Target, an HTH MarR-type domain-containing protein from bacteria: MSEPPPEPTSIGTWAKRYYYANRAAVEAVLRPHGLGSTQWAVLYELTTSGPTSQRDLGRVLHIERASLSGVVATLVRKGLVEQTPSETDQRQRLVMLTDAGRSVWKKLPDPFAEVRTVALEGVDAGEVATAIRVLERATAQVERHSFG

Starting design, a 94-residue minibinder: MKLSEEDRKLVKEFVKKAMEIIKNAPPKDIKKLIVNLFQDYLEKIKDEKFKSAFLGKDGENYDVAEAIGQFGSPEDFAEASLYIVEEYDEYGDN

Folding the sequences together gives this model.
């Protein structure tokens, strides 16, 4: 009848649960604006860095190249960004905000900040800093270790 | 290596059916219907590397609904799928 329980007390269990809860909340904040979280992240990066190649966007955002191409295409269709060939590498496309994209950006919420405020209400800043340090160190140690 | 004609046809068929759902189904049902449809097509697609363009890097498990939402609306996702097909073979040379 019942299945074996997952590993309920591990850091990994709760990191995974928080990750998905956070992502769902971010998408809920963005839904009234007609955007997904990756679309928002692209607009954020272009606002802060200016014109950026798709290769560099993929690297900064940790997104597969073909997937990013799909996201950028949706933003082009919406008129929020445009693409031009790179002057230094014609196989690269520079992505940049349009005037409409800049205008929309000014009206968008910061969904990560909104969700963060809710998630951390009543949580001591020292506890937050500790949790971040633990996750950063644990991630780095696992990535360095060869598990095969 | 190029996406097979079989897999390419599957993605195009998915997009066509997704657009019919978007146009005809009650708005409250659209996302669930698109998620279920895409899961069926993911099972049929044979190119595992191509699947990672939707779900993330090899070896990661993504919630399909979350993966779709990253692209925007269900209509955005359907459109993105066509562009992913077009870019798959040519994208990696730089």
């Amino acid at each position: 009848m019942s299945e074996p329980p997952p590993e309920p007390t591990s850091i990994g269990t709760w990191a995974k649960r928080y990750y998905y809860a956070n992502r769902a909340a971010v998408e809920a904040v963005l839904r009234p604006h007609g955007l997904g979280s990756t679309q928002w992240a692209v607009l954020y990066e272009l606002t802060t860095s200016g014109p950026t190649s798709q290769r560099d966007l993929g690297r900064v955002l940790h997104i597969e190249r073909a997937s990013l191409s799909g996201v950028v295409a949706t933003l082009v269709r919406k008129g929020l960004v445009e693409q031009t060939p790179s002057e230094t590498d014609q196989r690269q496309r520079l992505v940049m905000l349009t005037d409409a994209g800049r205008s929309v950006w000014k009206k968008l919420p910061d969904p990560f900040a909104e969700v963060r405020t809710v998630a951390l209400e009543g949580v001591d800043a020292g506890e937050v800093a500790t949790a971040i340090r633990v996750l950063e160190r644990a991630t780095a140690q696992v990535e360095r270790h060869s598990f095969g | 290596m190029k996406l097979s004609e079989e897999d390419r046809k599957l993605v195009k068929e998915f997009v066509k059916k997704a657009m019919e759902i978007i146009k005809n189904a009650p708005p409250k049902d659209i996302k669930k219907l698109i998620v279920n449809l895409f899961q069926d097509y993911l099972e049929k697609i044979k190119d595992e590397k191509f699947k990672s363009a939707f779900l993330g890097k090899d070896g990661e498990n993504y919630d399909v609904a979350e993966a779709i939402g990253q692209f925007g609306s269900p209509e955005d996702f359907a459109e993105a799928s066509l562009y992913i097909v077009e870019e798959y073979d040519e994208y990696g040379d730089n």

The site is mostly helical. On the target, Tyr20 and Arg23 form one side, Thr38 and Gln39 offer hydrogen bonds, and the stretch from Arg65 to Lys78 presents small side chains followed by the basic pair Arg77 and Lys78. The binder meets it mainly with helices 4 and 5, helped by helix 3 and the loop after it.

Every structure and outcome here comes from computation, and none from an assay. Each design mutates the reference, meaning the best binder so far, and is compared with it.

## Design 1

With Glu66→Asp + Gly72→Glu, predicted binding is reduced. In helix 4, Glu66 forms a salt bridge with target Arg23, while loop residue Gly72 grazes target Leu35, Gly36 and Gln39. The mutant cannot be placed reliably. Aspartate may be too short, or glutamate may crowd the loop; the pair does not separate these possibilities.

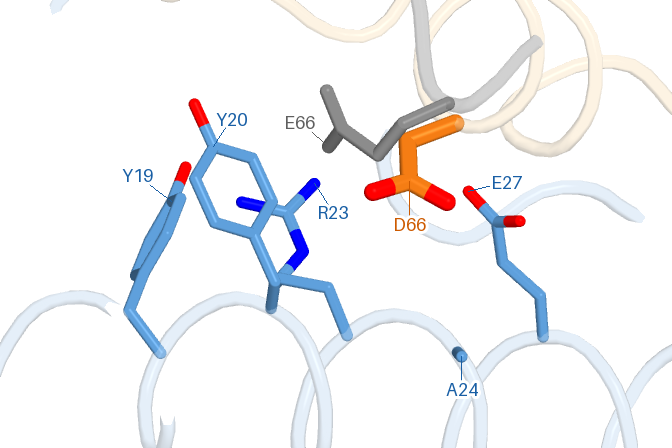
Glu66→Asp near target Tyr20, Arg23 and Ala24, overlaid on the earlier pose, with the old side chain gray, the new one orange and target residues blue. Each close-up shows one of several predicted models, with close polar atoms joined by dashes; a bond that most other predictions lack is treated as absent in the text.

## Design 2

Gln70→Tyr is predicted to be damaging. Gln70, in helix 4, holds target Thr38 through a backbone-to-backbone hydrogen bond and a second hydrogen bond. With tyrosine the binding mode becomes uncertain, perhaps because a ring cannot fit where the backbones approach so closely.

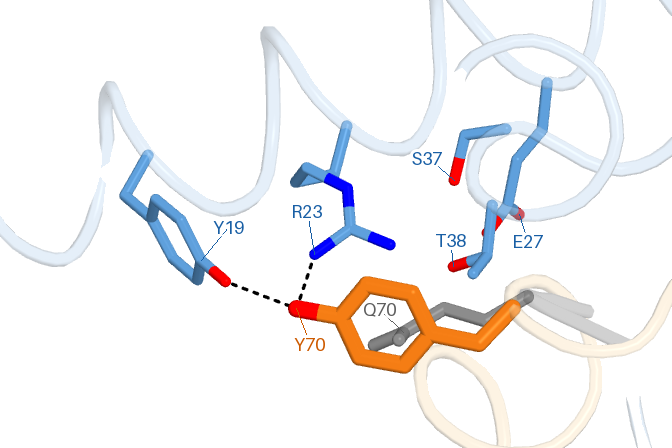
Gln70→Tyr beside target Arg23, Glu27, Ser37 and Thr38.

## Design 3

For Gln70→Tyr + Glu79→Gln, predicted affinity falls. The added mutation removes the charge by which Glu79, in helix 5, pairs with target Arg77. Again no dependable pose emerges, but Tyr70 does that alone, so little can be learned about position 79.

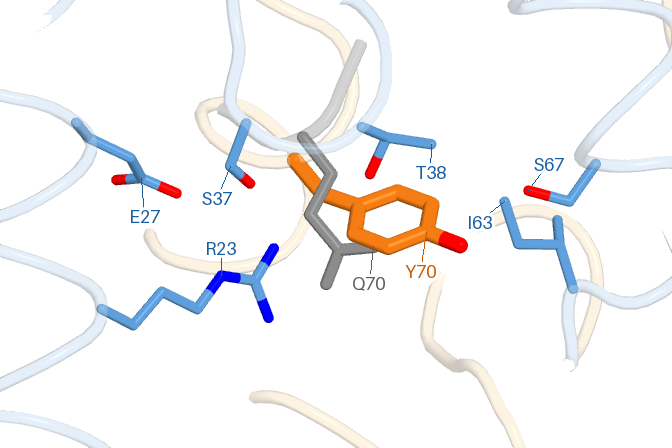
Gln70→Tyr with target Arg23, Glu27, Thr38 and Ser67.

## Design 4

With Ala53→Ser + Glu66→Ile, predicted binding is improved, and this becomes the reference. Position 53, in helix 3, keeps its backbone hydrogen bond to target Ser67. Ile66 gives up the salt bridge but lies against both Arg23 and Ala24 of the target. Arginine's nonpolar stem and alanine's methyl plausibly suit a hydrophobic partner, though this design alone cannot assign the credit.

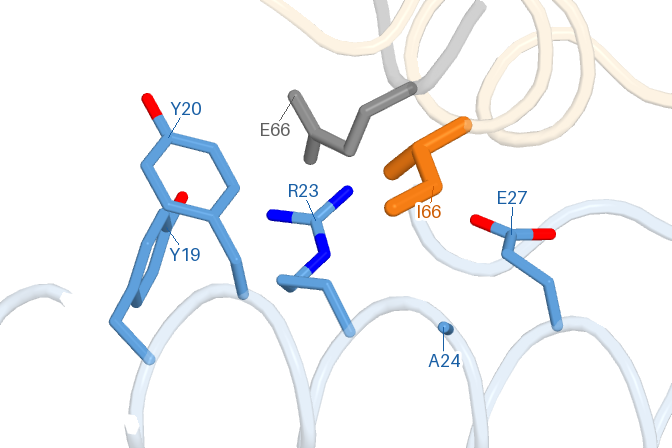
Glu66→Ile next to target Tyr20, Arg23 and Ala24.

## Design 5

Gln70→Ala is predicted to be advantageous and is carried forward. Alanine retains the backbone-to-backbone bond with target Thr38, dropping the second bond to it and one to target Glu27. Elsewhere, binder Ser53 gains a hydrogen bond to target Glu64, and binder Glu87 trades contact with target Ala66 for a bond to target Ser69. A compact side chain may let the binder settle better.

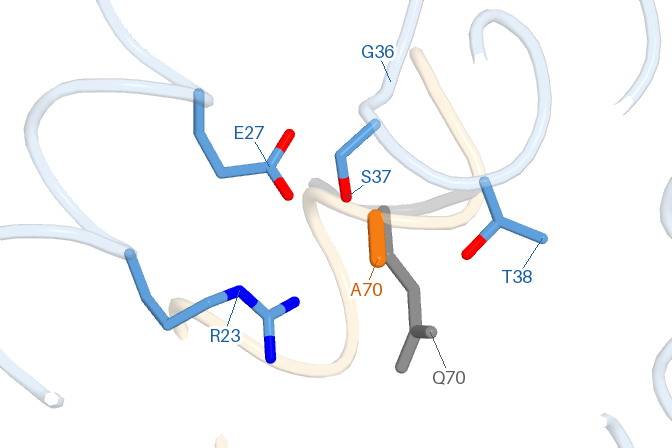
Gln70→Ala facing target Glu27, Ser37 and Thr38.

## Design 6

Predicted affinity falls with Ile66→Glu. The restored glutamate touches target Ala24, but neither rests against target Arg23 nor rebuilds the salt bridge. Binder Glu87 also loses its bond to target Ser69. This single reversal supports a real contribution from Ile66, probably through nonpolar packing.

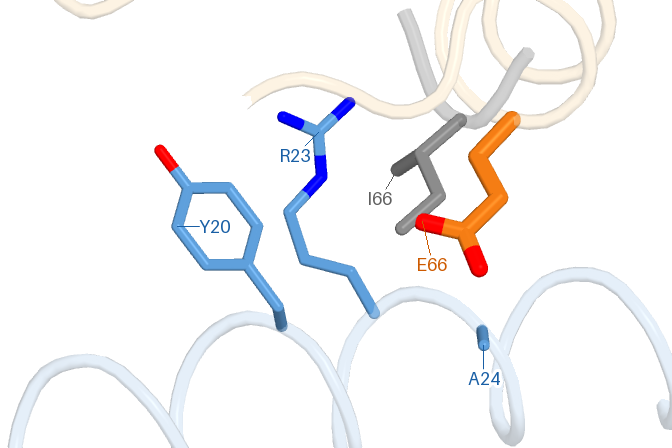
Ile66→Glu alongside target Tyr20, Arg23 and Ala24.

## Design 7

Glu60→Arg + Asp93→Phe is predicted to be severely damaging. Both are loop positions at the rim, with Glu60 brushing target Tyr20 and Asp93 brushing target Arg65. The mutant has no trustworthy pose. Such light contacts explain little, although losing two acids could matter against an arginine-rich site.

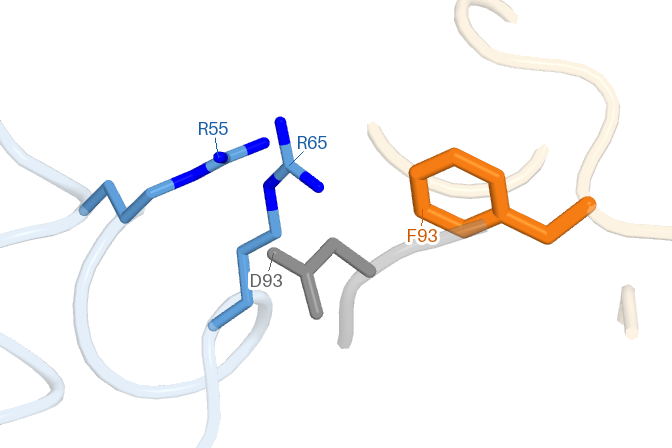
Asp93→Phe near target Arg55 and Arg65, overlaid on the earlier pose.

## Design 8

With Gly72→Tyr + Glu79→Gln, predicted binding is greatly reduced, and the binder's placement is unresolved. Tyrosine adds bulk where glycine skims target Leu35, Gly36 and Gln39. Glutamine cannot make Glu79's salt bridge with target Arg77. Crowding, lost charge or both could be responsible.

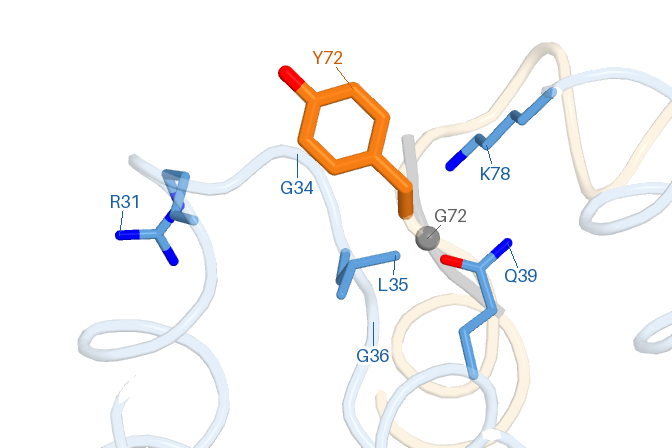
Gly72→Tyr by target Leu35, Gly36 and Gln39.

## Design 9

Ser53→Tyr makes predicted affinity fall sharply. Serine hydrogen-bonds to target Glu64 and has a backbone bond with target Ser67, whereas tyrosine yields no reliable complex. Since alanine and serine both fit here, size is the likely problem.

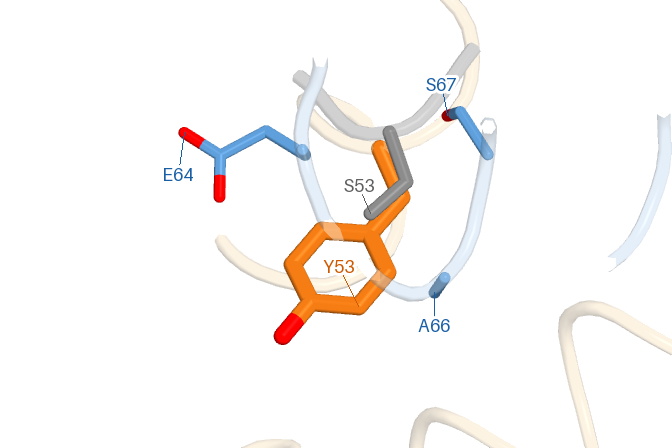
Ser53→Tyr with target Glu64, Ala66 and Ser67.

## Design 10

Gly59→Phe leaves predicted binding essentially unchanged, and the reference stays. Neither residue at this loop position makes lasting contact with the target, so the ring apparently has nothing to add. Binder Glu87 shifts from target Ser69 to target Ala66 without evident cost.

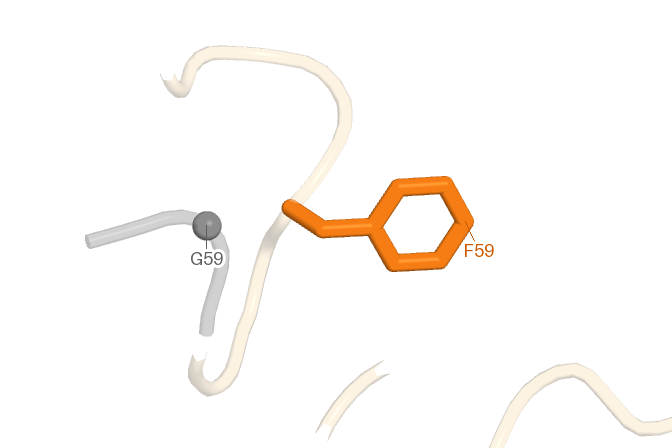
Gly59→Phe, with no target residue close enough to draw.

## Design 11

Lys57→Ala + Ala70→Gly is predicted to be damaging. Loop residue Lys57 lies against target Glu64, which alanine hardly reaches. Binder Gly70 keeps the bond to target Thr38 and adds a backbone bond with target Glu27, while binder Glu87 lets go of target Ser69. The cost may come from the missing lysine or from glycine loosening helix 4.

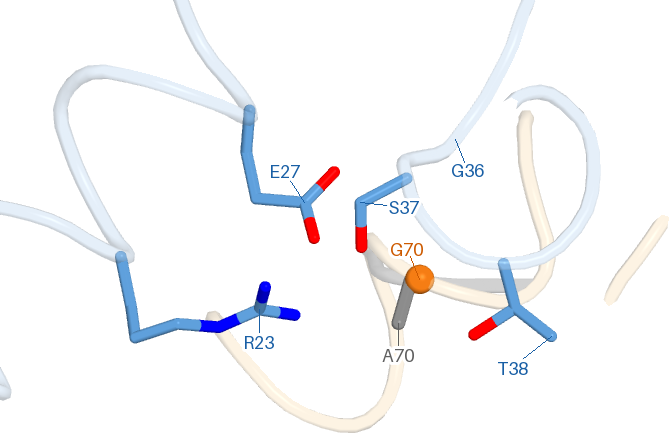
Ala70→Gly near target Glu27, Ser37 and Thr38.

## Design 12

Predicted affinity falls steeply with Asp76→Ser + Glu79→Phe. In helix 5, Asp76 hydrogen-bonds to target Gln39 and forms salt bridges with target Arg77 and Lys78. Glu79 also pairs with that arginine, and both acids touch target Thr74. No credible pose remains, most likely because this basic patch loses its countercharges.

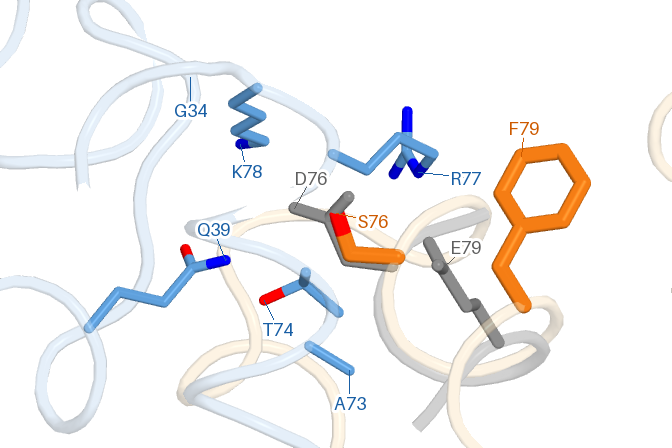
Asp76→Ser + Glu79→Phe overlaid on the earlier pose, near target Gln39, Thr74, Arg77 and Lys78.

## Design 13

Glu60→Gln is predicted to be tolerated, with no clear gain, and is not kept. Both side chains only graze target Tyr20, so this charge seems dispensable. The bond from binder Glu87 to target Ser69 again disappears without apparent penalty.

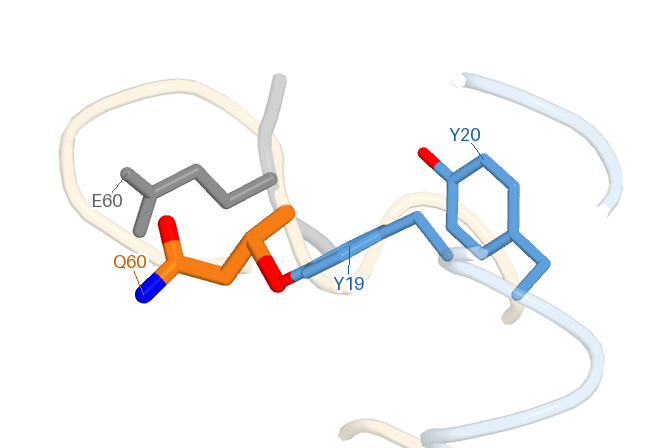
Glu60→Gln beside target Tyr19 and Tyr20.

## Design 14

With Met19→Glu + Glu87→Asn, predicted binding is improved, giving a new reference. Position 19, in helix 1, stays off the interface. Asn87 loses the bond to target Ser69 and makes no stable contact.

Around it, helix 5 repacks: binder Tyr83 gains target Ser69, Ile84 moves from target Ser67 to Gly70, and Tyr88 reaches target Ala66. Binder Ser53 loses target Glu64, and binder Glu79 loses target Thr74. The repacking may explain the gain, but neither mutation is tested alone.

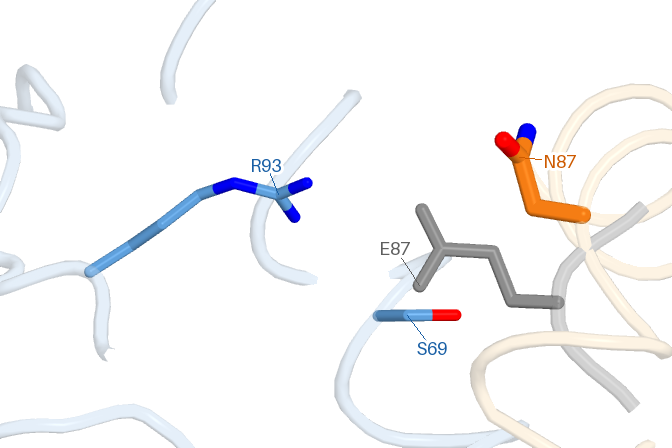
Glu87→Asn with target Ser69 and Arg93.

## Design 15

Ser53→His + Glu79→Asp is predicted to be highly damaging. His53 keeps the backbone bond with target Ser67 and presses against target Glu64 and Ala66, while Asp79 preserves the salt bridge to target Arg77. However, binder Ser52 loses its bond to target Glu64, and binder Tyr83 loses target Gly70. Bulk at 53 is a suspect, as with tyrosine, though the shorter acid may contribute.

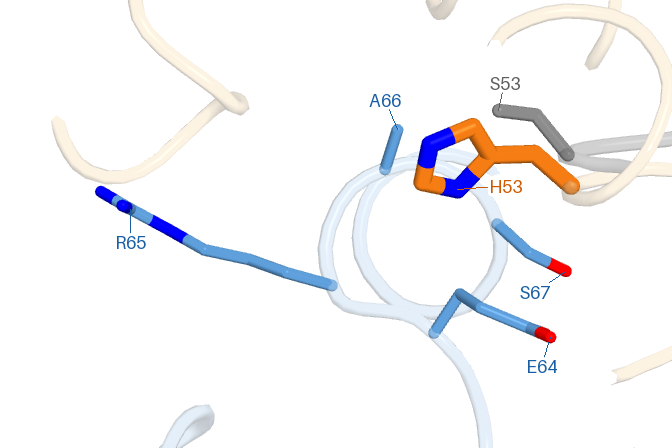
Ser53→His among target Glu64, Arg65, Ala66 and Ser67.

## Design 16

For Glu90→Met + Tyr91→Arg, predicted binding is reduced. Late in helix 5, Glu90 has a backbone bond with target Arg65 and a salt bridge to target Arg93. Tyr91 lies across target Arg65, Ala66 and Ser69, and hydrogen-bonds to target Ala66 and Arg93. Met90 holds no contact, and Arg91 merely skims target Arg65. Packing gained earlier in the helix apparently cannot compensate, and the new positive charge may be unwelcome near arginines.

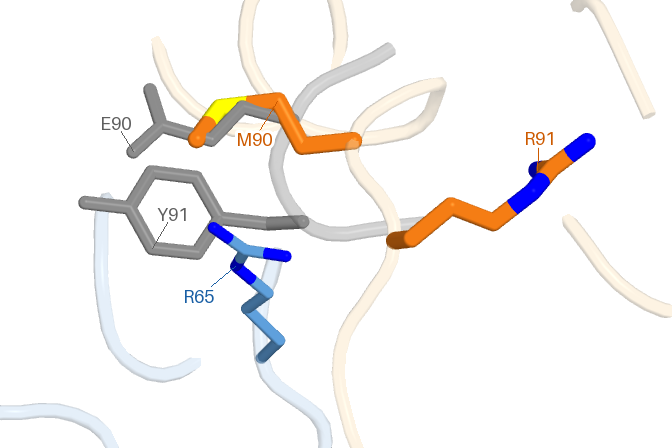
Glu90→Met + Tyr91→Arg near target Arg65, with the old binder overlaid on the new pose.

## Design 17

With Phe14→Val + Tyr83→Glu, predicted affinity falls a long way. Position 14, in helix 1, is away from the target. In helix 5, Glu83 touches the same target residues as the tyrosine: Ser69, Gly70 and Ala73. Binder Lys57, Ile84 and Glu90 each lose a contact, though others appear. A charge may cover this flat, uncharged patch poorly, or the smaller Val14 may weaken the binder's fold.

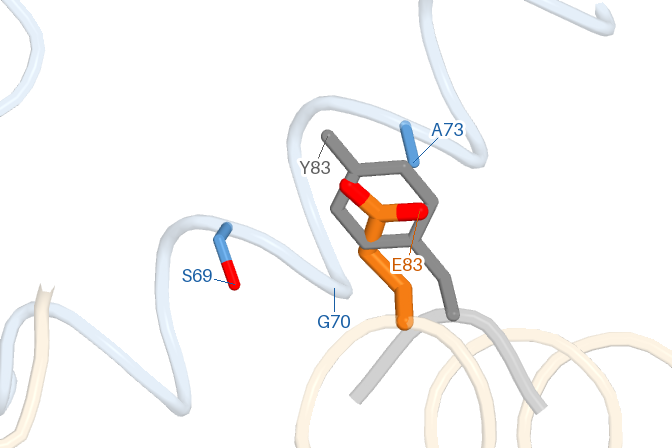
Tyr83→Glu over target Ser69, Gly70 and Ala73.

## The resulting binder

Design 14 is the best overall, carrying Met19→Glu + Ala53→Ser + Glu66→Ile + Gln70→Ala + Glu87→Asn. Its interface is modelled with confidence, and its predicted binding is greatly improved over the start.

Final sequence: MKLSEEDRKLVKEFVKKAEEIIKNAPPKDIKKLIVNLFQDYLEKIKDEKFKSSFLGKDGENYDVAIAIGAFGSPEDFAEASLYIVENYDEYGDN

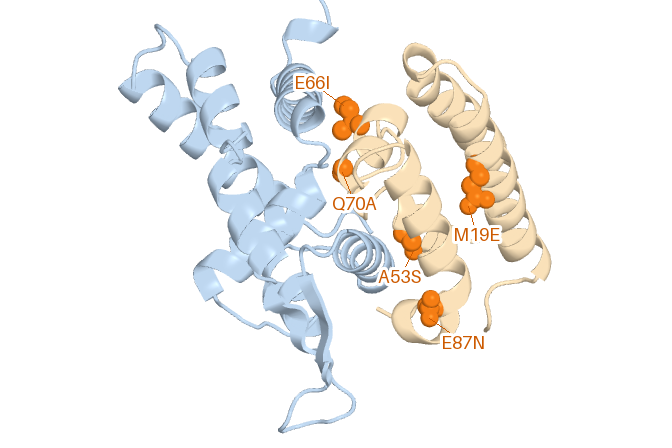
The final complex, with the target pale blue, the binder pale orange and side chains that differ from the start as orange spheres.

## What this target wants

The predictions favor small side chains where the binder approaches closely: serine or alanine at 53 by target Ser67, and alanine at 70 by target Thr38. At 66 they prefer isoleucine to glutamate against target Tyr20, Arg23 and Ala24. Binder Phe71 stays in place throughout the kept designs, against target Gln39 and Val71.

Along helix 5, the favored pattern is acids at 76 and 79 facing target Arg77 and Lys78, and another at 90 facing target Arg93. Aromatic or nonpolar residues at 80, 83, 84, 88 and 91 cover the target from Arg65 to Ala73. Binder positions 59 and 60 accept the single mutations tried, and the hydrogen bond from 87 appears expendable.

The clearest thing to avoid is a large ring at binder position 53 or 70. Replacing Gly72, the interface acids, Tyr83 or Tyr91 also looks unfavorable in the predictions, though that evidence comes only from paired mutations.